# Designing a minibinder against the ferritin-like catalase Nec2

The binder covers a mixed surface of Nec2, a ferritin-like catalase from Nesocodon mauritianus. A loop bearing an arginine sits at one edge, a helix with alanines between charged residues crosses the middle, and a largely hydrophobic patch lies beyond. Every structure and binding effect described here is predicted by computation, not measured.

Target sequence: QPSCAPMDTMDTNGVDEADIDMMQFPINLEFLEAEFFLWGALGHGLDVVAPQLAMGGPPPYGAQKANLDPLTQNIITEFAYQEVGHLRALERTVGGFPRPLLNLSASNFANLIEAAFGYHLVPPFNPYRDGLSYMLASYAVPYMGLVGYVGTNPNLKGHQTKRLLAGLLGVESGQDAVIRMYLYERQGHVVAPYRHTVAEFTARISELRNRLAMCGVKDEGVIVPRQLGAENQTMSNVLSANYDSISYRRTPGEILRVVYSTGNESVPGGFYPNGGNGRIARRFLV

Starting binder: MLSLEELREMYKRKLEEERRKYGEEGAKEFEDSVEFFRKLFHKRMGEDNDDEEALEEYVRVILL

A model of the two together, with the target as the first chain:
């Protein structure tokens, strides 16, 4: 008889207590991704599609429906509902916490992009303007969850949380690959109304994240010199990876330094004006 | 496969195109973009490369 993987029953028996805080931390990023993708694609968020998952937390600030072409809207809609699924699976397995206040305003994204460029852009960057702008903003959003899961994996003790994390990481890596392929395909295109290319936007965003995290190089744009590509042979960088083609990893502190846009895990800002929730994120704020 | 001389000429031609289309401000923005990539690639390609190698790689990777 053929052997099959057992169906997941979402039974919390056997969850190692040491893993709970570590699996809860990325819920902060799943909220960010869910709300950004839901709002961009559909013009509403968790409070419409799954209000119980917000657990009474405040609605995102400044989120908008994006002006998306049909293909992009279909892709982002799929990602949006996948993030809802991630929240359900995490909440069922390790419990959840209230949605933190999220700043998804166009002005927050404009500030991020201007920090990446080192000067003002005219007009300010608007992620909701069109599909390309939205995908550039999407480049800035889910990657941190991906590298956070990579960073968390070796610290987990329990079989059930390891399985969940690997599944979450698998999907998040795929979402990142789709976003990066979309941008790579357009890497030489100028991002209207600016005179900068898609490649430059991705490189500058990635370099900003390296600077904010202060832990060396763990992020590169969609194009790299051949010496940094796979086996020193490729210049495309559709999947972000190190010299050995292994995903980079980040700790909660590195992630918070980036997503707060302050370079300081104890000083909220950026996407999280009041900081993230859960024991790990809150401990940095005391 | 373009020679180093051809890559440098492509850069000069592109710079003048930007200046013609968008004036000195456009040319400056293009030069700023090139300088960003040049510094980035120089830093990432190792100690033994020089600024000209980084510029040539920029042309090869970004403009081609």
């Amino acid at each position: 008889q053929p052997s099959c993987a057992p169906m997941d029953t979402m039974d919390t028996n056997g969850v190692d207590e040491a893993d709970i805080d570590m699996m809860q931390f990325p819920i902060n990023l799943e909220f960010l991704e869910a709300e950004f993708f839901l709002w961009g694609a559909l013009g509403h968020g968790l409070d419409v599609v799954a209000p119980q998952l917000a657990m009474g937390g405040p609605p995102p600030y400044g989120a908008q429906k994006a002006n998306l072409d049909p293909l992009t809207q279909n892709i982002i809609t799929e990602f949006a509902y996948q993030e809802v699924g991630h929240l359900r699976a995490l909440e069922r397995t390790v419990g959840g916490f209230p949605r933190p206040l999220l700043n998804l305003s166009a002005s927050n994204f404009a500030n991020l992009i201007e920090a990446a460029f080192g000067y003002h852009l005219v007009p300010p960057f608007n992620p909701y303007r069109d599909g390309l702008s939205y995908m550039l903003a999407s480049y800035a959003v889910p990657y941190m969850g991906l590298v956070g899961y990579v960073g968390t994996n070796p610290n987990l003790k329990g079989h059930q949380t390891k399985r969940l994390l690997a599944g979450l990481l698998g999907v998040e890596s795929g979402q990142d690959a789709v976003i990066r392929m979309y941008l790579y395909e357009r890497q030489g295109h100028v991002v209207a109304p600016y005179r900068h290319t898609v490649a430059e936007f991705t490189a500058r965003i990635s370099e900003l994240r390296n600077r904010l995290a202060m832990c060396g190089v763990k992020d590169e744009g969609v194009i790299v010199p051949r010496q940094l590509g796979a086996e020193n042979q490729t210049m495309s960088n559709v999947l972000s990876a190190n010299y050995d083609s292994i995903s980079y990893r980040r700790t909660p502190g590195e992630i918070l330094r980036v997503v707060y846009s302050t370079g300081n895990e104890s000083v909220p800002g950026g996407f999280y004006p009041n900081g993230g929730n859960g024991r790990i994120a809150r401990r940095f704020l005391v | 496969m373009l020679s180093l001389e051809e890559l440098r000429e492509m850069y000069k031609r592109k710079l003048e195109e930007e200046r013609r289309k968008y004036g000195e401000e456009g040319a400056k923005e293009f030069e700023d973009s090139v300088e960003f990539f040049r510094k980035l690639f120089h830093k990432r390609m190792g100690e033994d490369n020089d600024d000209e190698e980084a510029l040539e790689e920029y042309v090869r990777v970004i403009l081609l």

Residues numbered up to 64 are the binder's, and all higher numbers below are the target's.

## The arginine edge and the central helix

Step 1 is Y22->Q/F37->H. Binder Y22, on helix 1, rests against target R195, while F37, on helix 2, covers E200 and A203. The pair is predicted to diminish binding, and no reliable pose emerges. Both replacements are more polar and may weaken packing, but their effects cannot be separated.

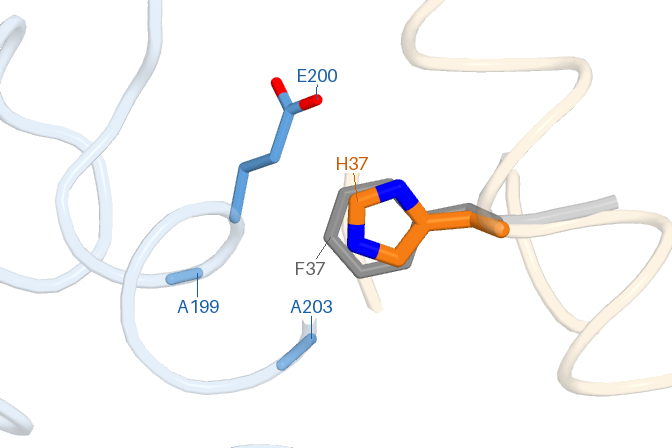
F37->H near target A199, E200 and A203, with the old side chain gray, the new one orange and target residues blue. Here and below, any dashes link polar atoms that lie close in one sampled model; only those that persist from model to model count as bonds in the text.

Step 2 makes F36->Y on helix 2, where phenylalanine lies against A203 and R204. Predicted binding diminishes, and the binder's placement becomes uncertain. The only addition is a hydroxyl, which may lack room or a polar partner.

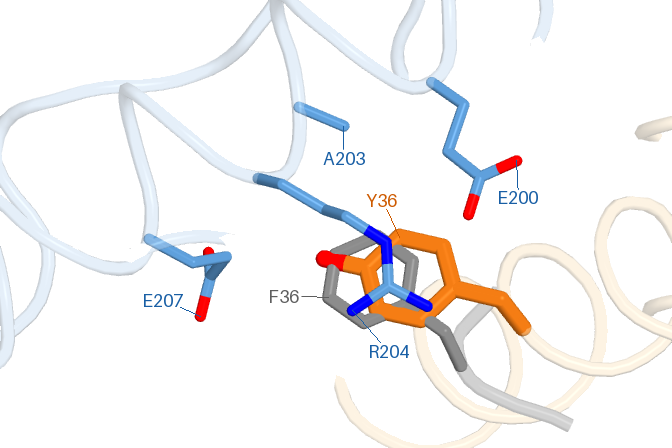
F36->Y beside target E200, A203, R204 and E207.

Step 3 tries E25->D/I62->Y. E25 on helix 2 grazes R195, and I62 on helix 3 leans on I223. Predicted binding is about unchanged, so the starting design stays. D25 still grazes R195, and Y62 reaches A199 as well as I223, suggesting there is room for a ring.

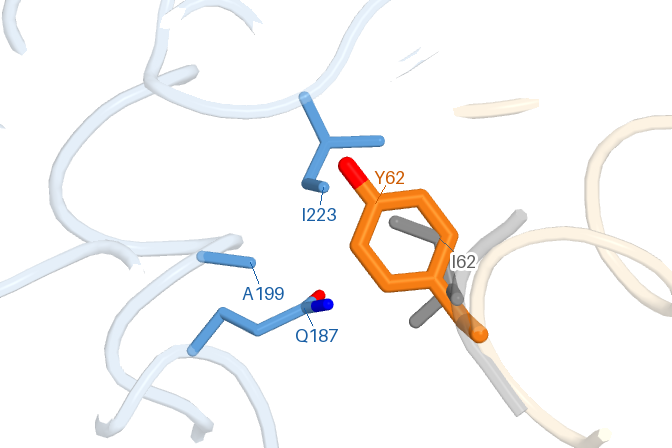
I62->Y with target Q187, A199 and I223.

In step 4, E18->K reverses a charge on helix 1 that only brushes R195. This is predicted to boost binding and gives the best design so far. K18 has no lasting target contact, so contacts do not explain the gain. It may help to make the binder less acidic.

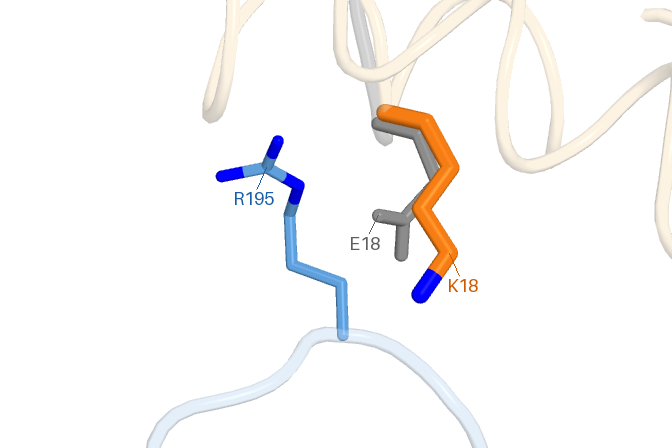
E18->K near target R195.

Step 5 applies E25->F/F36->Y to that design, where E25 now forms a salt bridge with R195 and F36 still meets A203 and R204. Binding is predicted to diminish sharply, with no dependable pose. The tyrosine is unfavorable alone in step 2, and losing the salt bridge may add to the cost.

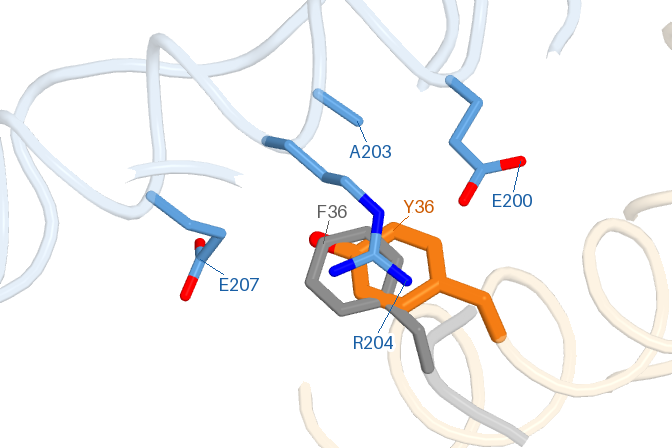
F36->Y among target E200, A203, R204 and E207.

Step 6, S33->Y, replaces a helix 2 serine that hydrogen-bonds to H196 and E200. The edit is predicted to diminish binding. Y33 rests on E200 but makes neither bond, probably because its hydroxyl sits too far from the backbone.

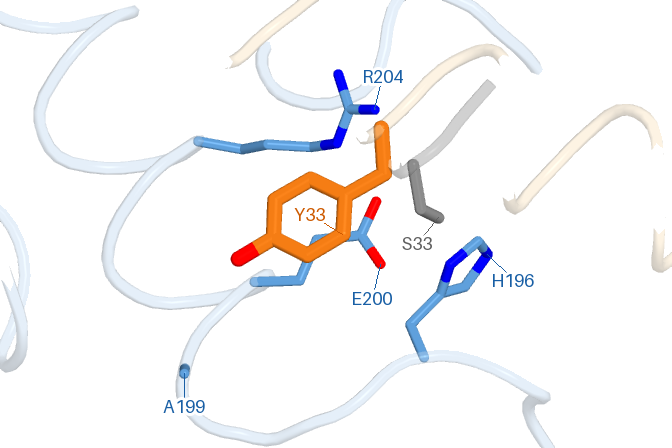
S33->Y facing target H196, A199, E200 and R204.

Step 7 is F36->N/E57->K, changing the ring over A203 and R204 and a helix 3 glutamate that touches P225. Predicted binding is greatly diminished, and the complex cannot be modelled with confidence. Lost aromatic packing could be responsible, as could a positive charge near target R226.

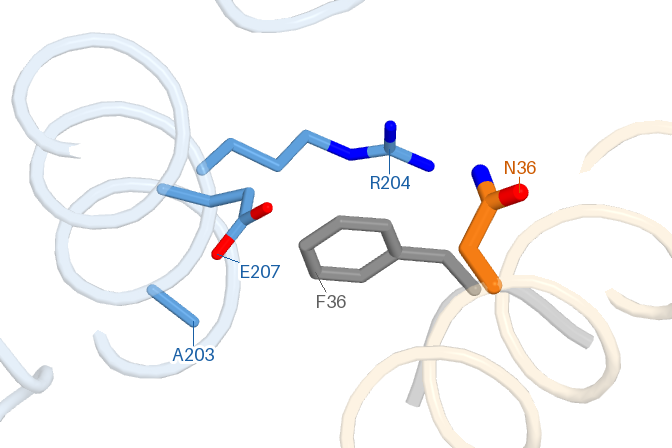
F36->N overlaid on the earlier design's pose, with target A203, R204 and E207.

Step 8 combines E29->T/S33->H on helix 2. E29 forms a salt bridge with R195, and S33 bonds to H196 and E200. Together the edits are predicted to diminish binding severely, leaving no trustworthy pose. Threonine lacks the charge and histidine is bulkier than serine, so both polar anchors may suffer.

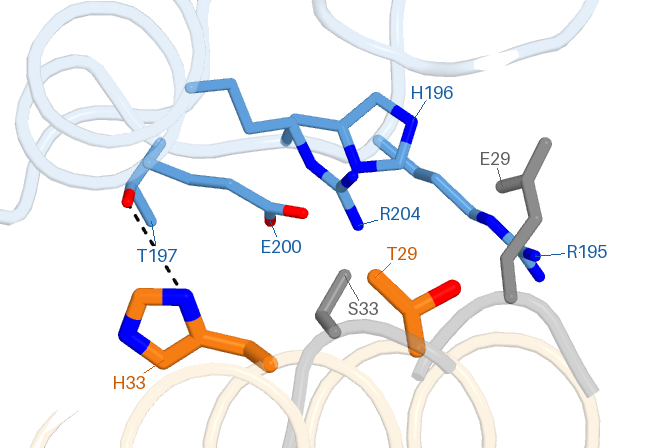
E29->T/S33->H with target R195, H196, T197, E200 and R204.

## The hydrophobic patch and the edge opposite

Step 9 makes R44->Y/I62->V. R44 on helix 2 forms salt bridges with E207 and E220 and lies against V217 and L228, while I62 now has no stable contact. The pair is predicted to boost binding, and both edits join K18 in the best design so far.

Y44 spreads over V217, E220, P225 and L228, and V62 just reaches I223. Elsewhere, K43 meets V217 and E57 bonds to the R226 backbone, though S33 loses its bond to H196. A ring plausibly suits this patch better than a charge, but the valine may contribute too.

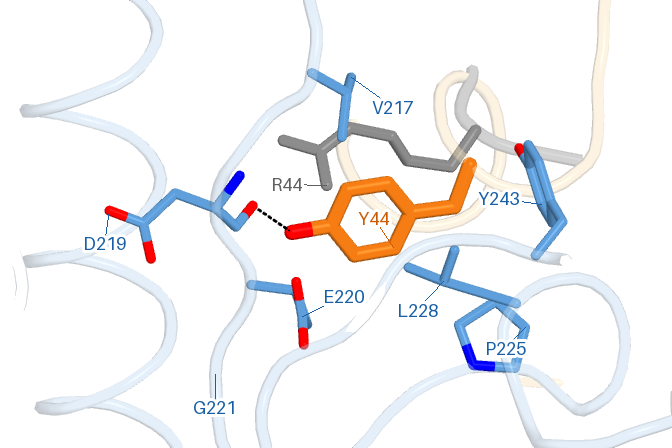
R44->Y among target V217, E220, P225, L228 and their neighbors.

Step 10, Y22->F, removes the hydroxyl from the ring resting on R195. Predicted binding holds about level, and Y22 stays. F22 keeps that contact, so the hydroxyl seems dispensable. Meanwhile R60 reaches M235, and D32 comes close to the similarly charged E200.

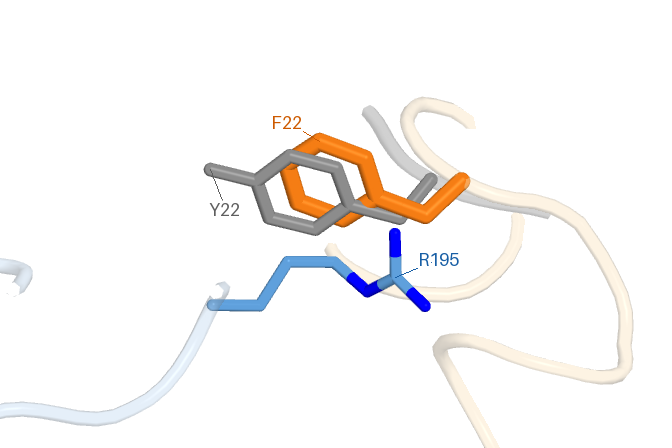
Y22->F beside target R195.

Step 11 tries F37->W/E57->L. F37 covers E200 and A203, while E57 touches P225 and holds R226 through a salt bridge and a bond to its backbone. There is little predicted change in binding, and neither edit is kept. W37 adds A199, and L57 lies on P225 and M235 but releases R226. F41 also leaves V224, and V61 leaves M235, so gains and losses may cancel.

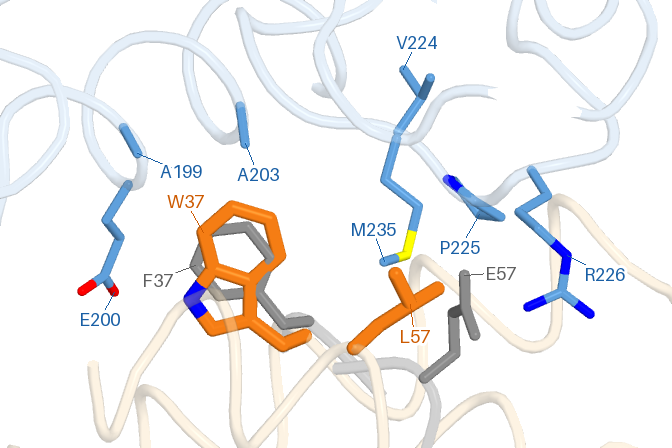
F37->W/E57->L with target A199, E200, A203, P225, R226 and M235.

In step 12, V61->K changes a helix 3 valine sitting on I223 and M235. It is predicted to boost binding strongly and is carried forward. K61 touches the same two residues, probably with its carbon chain, leaving the charged tip free to offset the binder's acidity.

Other contacts shift: K18 bonds to the R195 backbone, K43 leans on E207 and M45 reaches L228, while F41 loses V224 and E57 loses P225 and its backbone bond. The gain may therefore reflect a reseating of the whole binder.

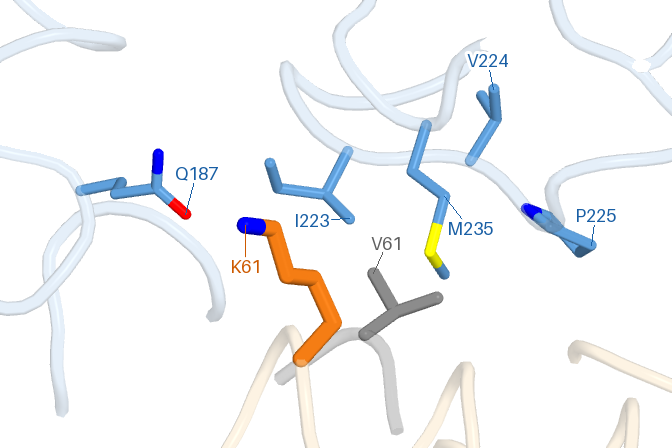
V61->K near target Q187, I223, V224, P225 and M235.

Step 13, Y44->F, takes the hydroxyl off the ring covering V217, E220, P225 and L228. Predicted binding diminishes steeply, so Y44 stays. F44 keeps the same neighbors, although K18 loses its bond to R195 and M45 leaves L228. The local contacts do not explain so large an effect. Perhaps the hydroxyl suits the polar rim around E220 and helps position the binder.

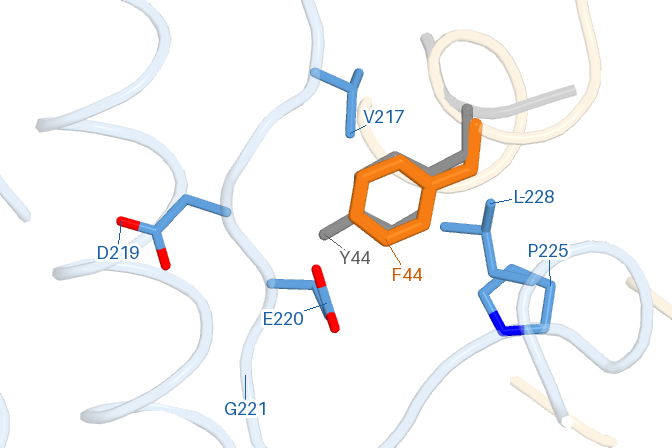
Y44->F with target V217, D219, E220, G221, P225 and L228.

## The central helix and its flanking loops

Step 14 is F37->M/K43->F. F37 lies on E200 and A203, while K43, also on helix 2, touches V217 and forms a salt bridge with E207. Binding is predicted to stay much the same, and the edits are dropped. M37 keeps only A203, and F43 settles against N210, G216 and V217. L40 takes over A203 from F36, and V62 gains T197 and A199. The new contacts may simply repay the lost salt bridge.

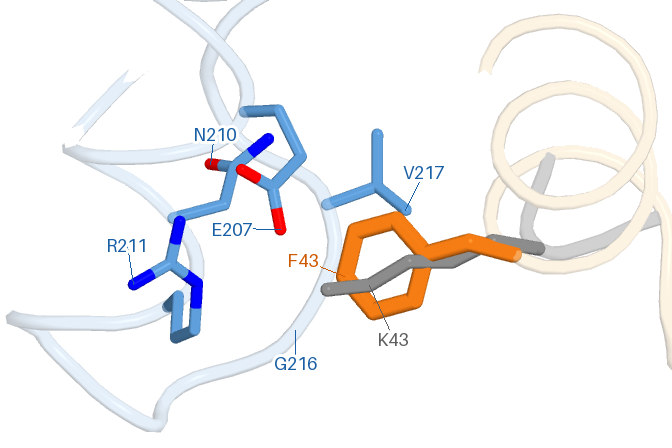
K43->F beside target E207, N210, R211, G216 and V217.

Step 15 pairs M10->A/F37->I. M10 on helix 1 has no persistent target contact, and F37 again covers E200 and A203. The combination is predicted to boost binding and becomes the best design so far.

A10 stays off the target, I37 only skims A203, and F36 loses A203. However, V62 now nestles against A199 and E200, and its backbone hydrogen-bonds to T197. A similar shift accompanies M37, so removing the ring may let helix 3 approach, though neither edit is tested alone.

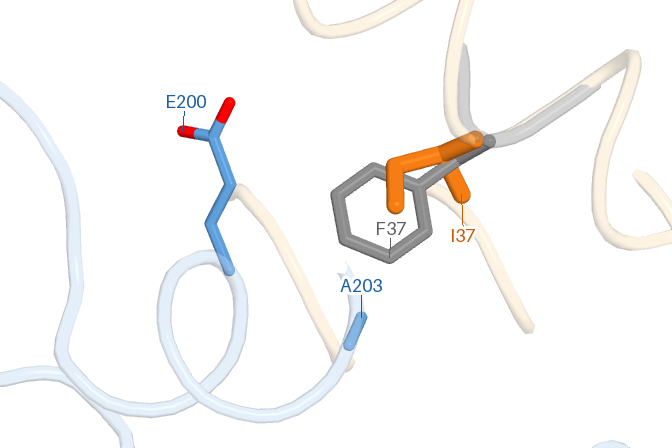
F37->I near target E200 and A203.

Step 16 makes Y22->L/E57->S. Y22 rests on R195, while E57 forms a salt bridge with R226 and touches M235. These edits are predicted to diminish binding greatly and are discarded. L22 hardly reaches R195, and S57 keeps M235 but trades the salt bridge for a bond to the V224 backbone. E29, S33 and F36 gain contacts while K18, M45 and Y58 lose some. Loosening both ends of the interface is a plausible cause.

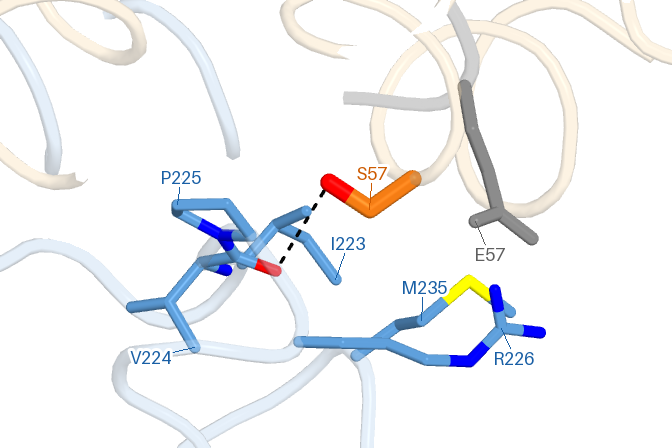
E57->S with target I223, V224, P225, R226 and M235.

## The whole interface

The best design overall comes from step 15 and carries M10->A/E18->K/F37->I/R44->Y/V61->K/I62->V. Its interface is modelled with confidence, and the edits are predicted to boost binding greatly over the start.

Final binder: MLSLEELREAYKRKLEEKRRKYGEEGAKEFEDSVEFIRKLFHKYMGEDNDDEEALEEYVRKVLL

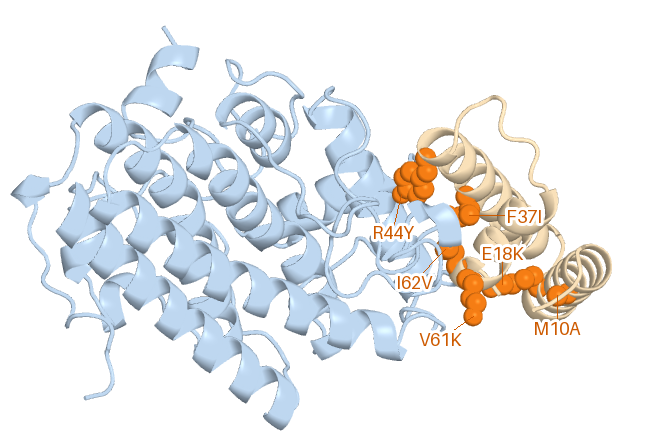
The final complex, with the target pale blue, the binder pale orange and side chains that differ from the start as orange spheres.

At the target's R195 edge, the predictions favor a binder with lysine at 18, an aromatic ring at 22 and acidic residues at 25 and 29, though the evidence for the ring and acids comes mostly from paired edits. Along the central helix, they favor a small hydrogen-bonding serine at 33 and phenylalanine at 36, with compact aliphatic residues at 37 and 62 in the best combination. On the hydrophobic patch, they favor tyrosine at 44 and lysine at 61, supported by packing from F41, M45 and Y58 and a salt bridge from E57 to target R226.

The predictions argue against bulk at 33 and against treating phenylalanine and tyrosine as interchangeable: the hydroxyl is unfavorable at 36, makes little difference at 22 and matters greatly at 44.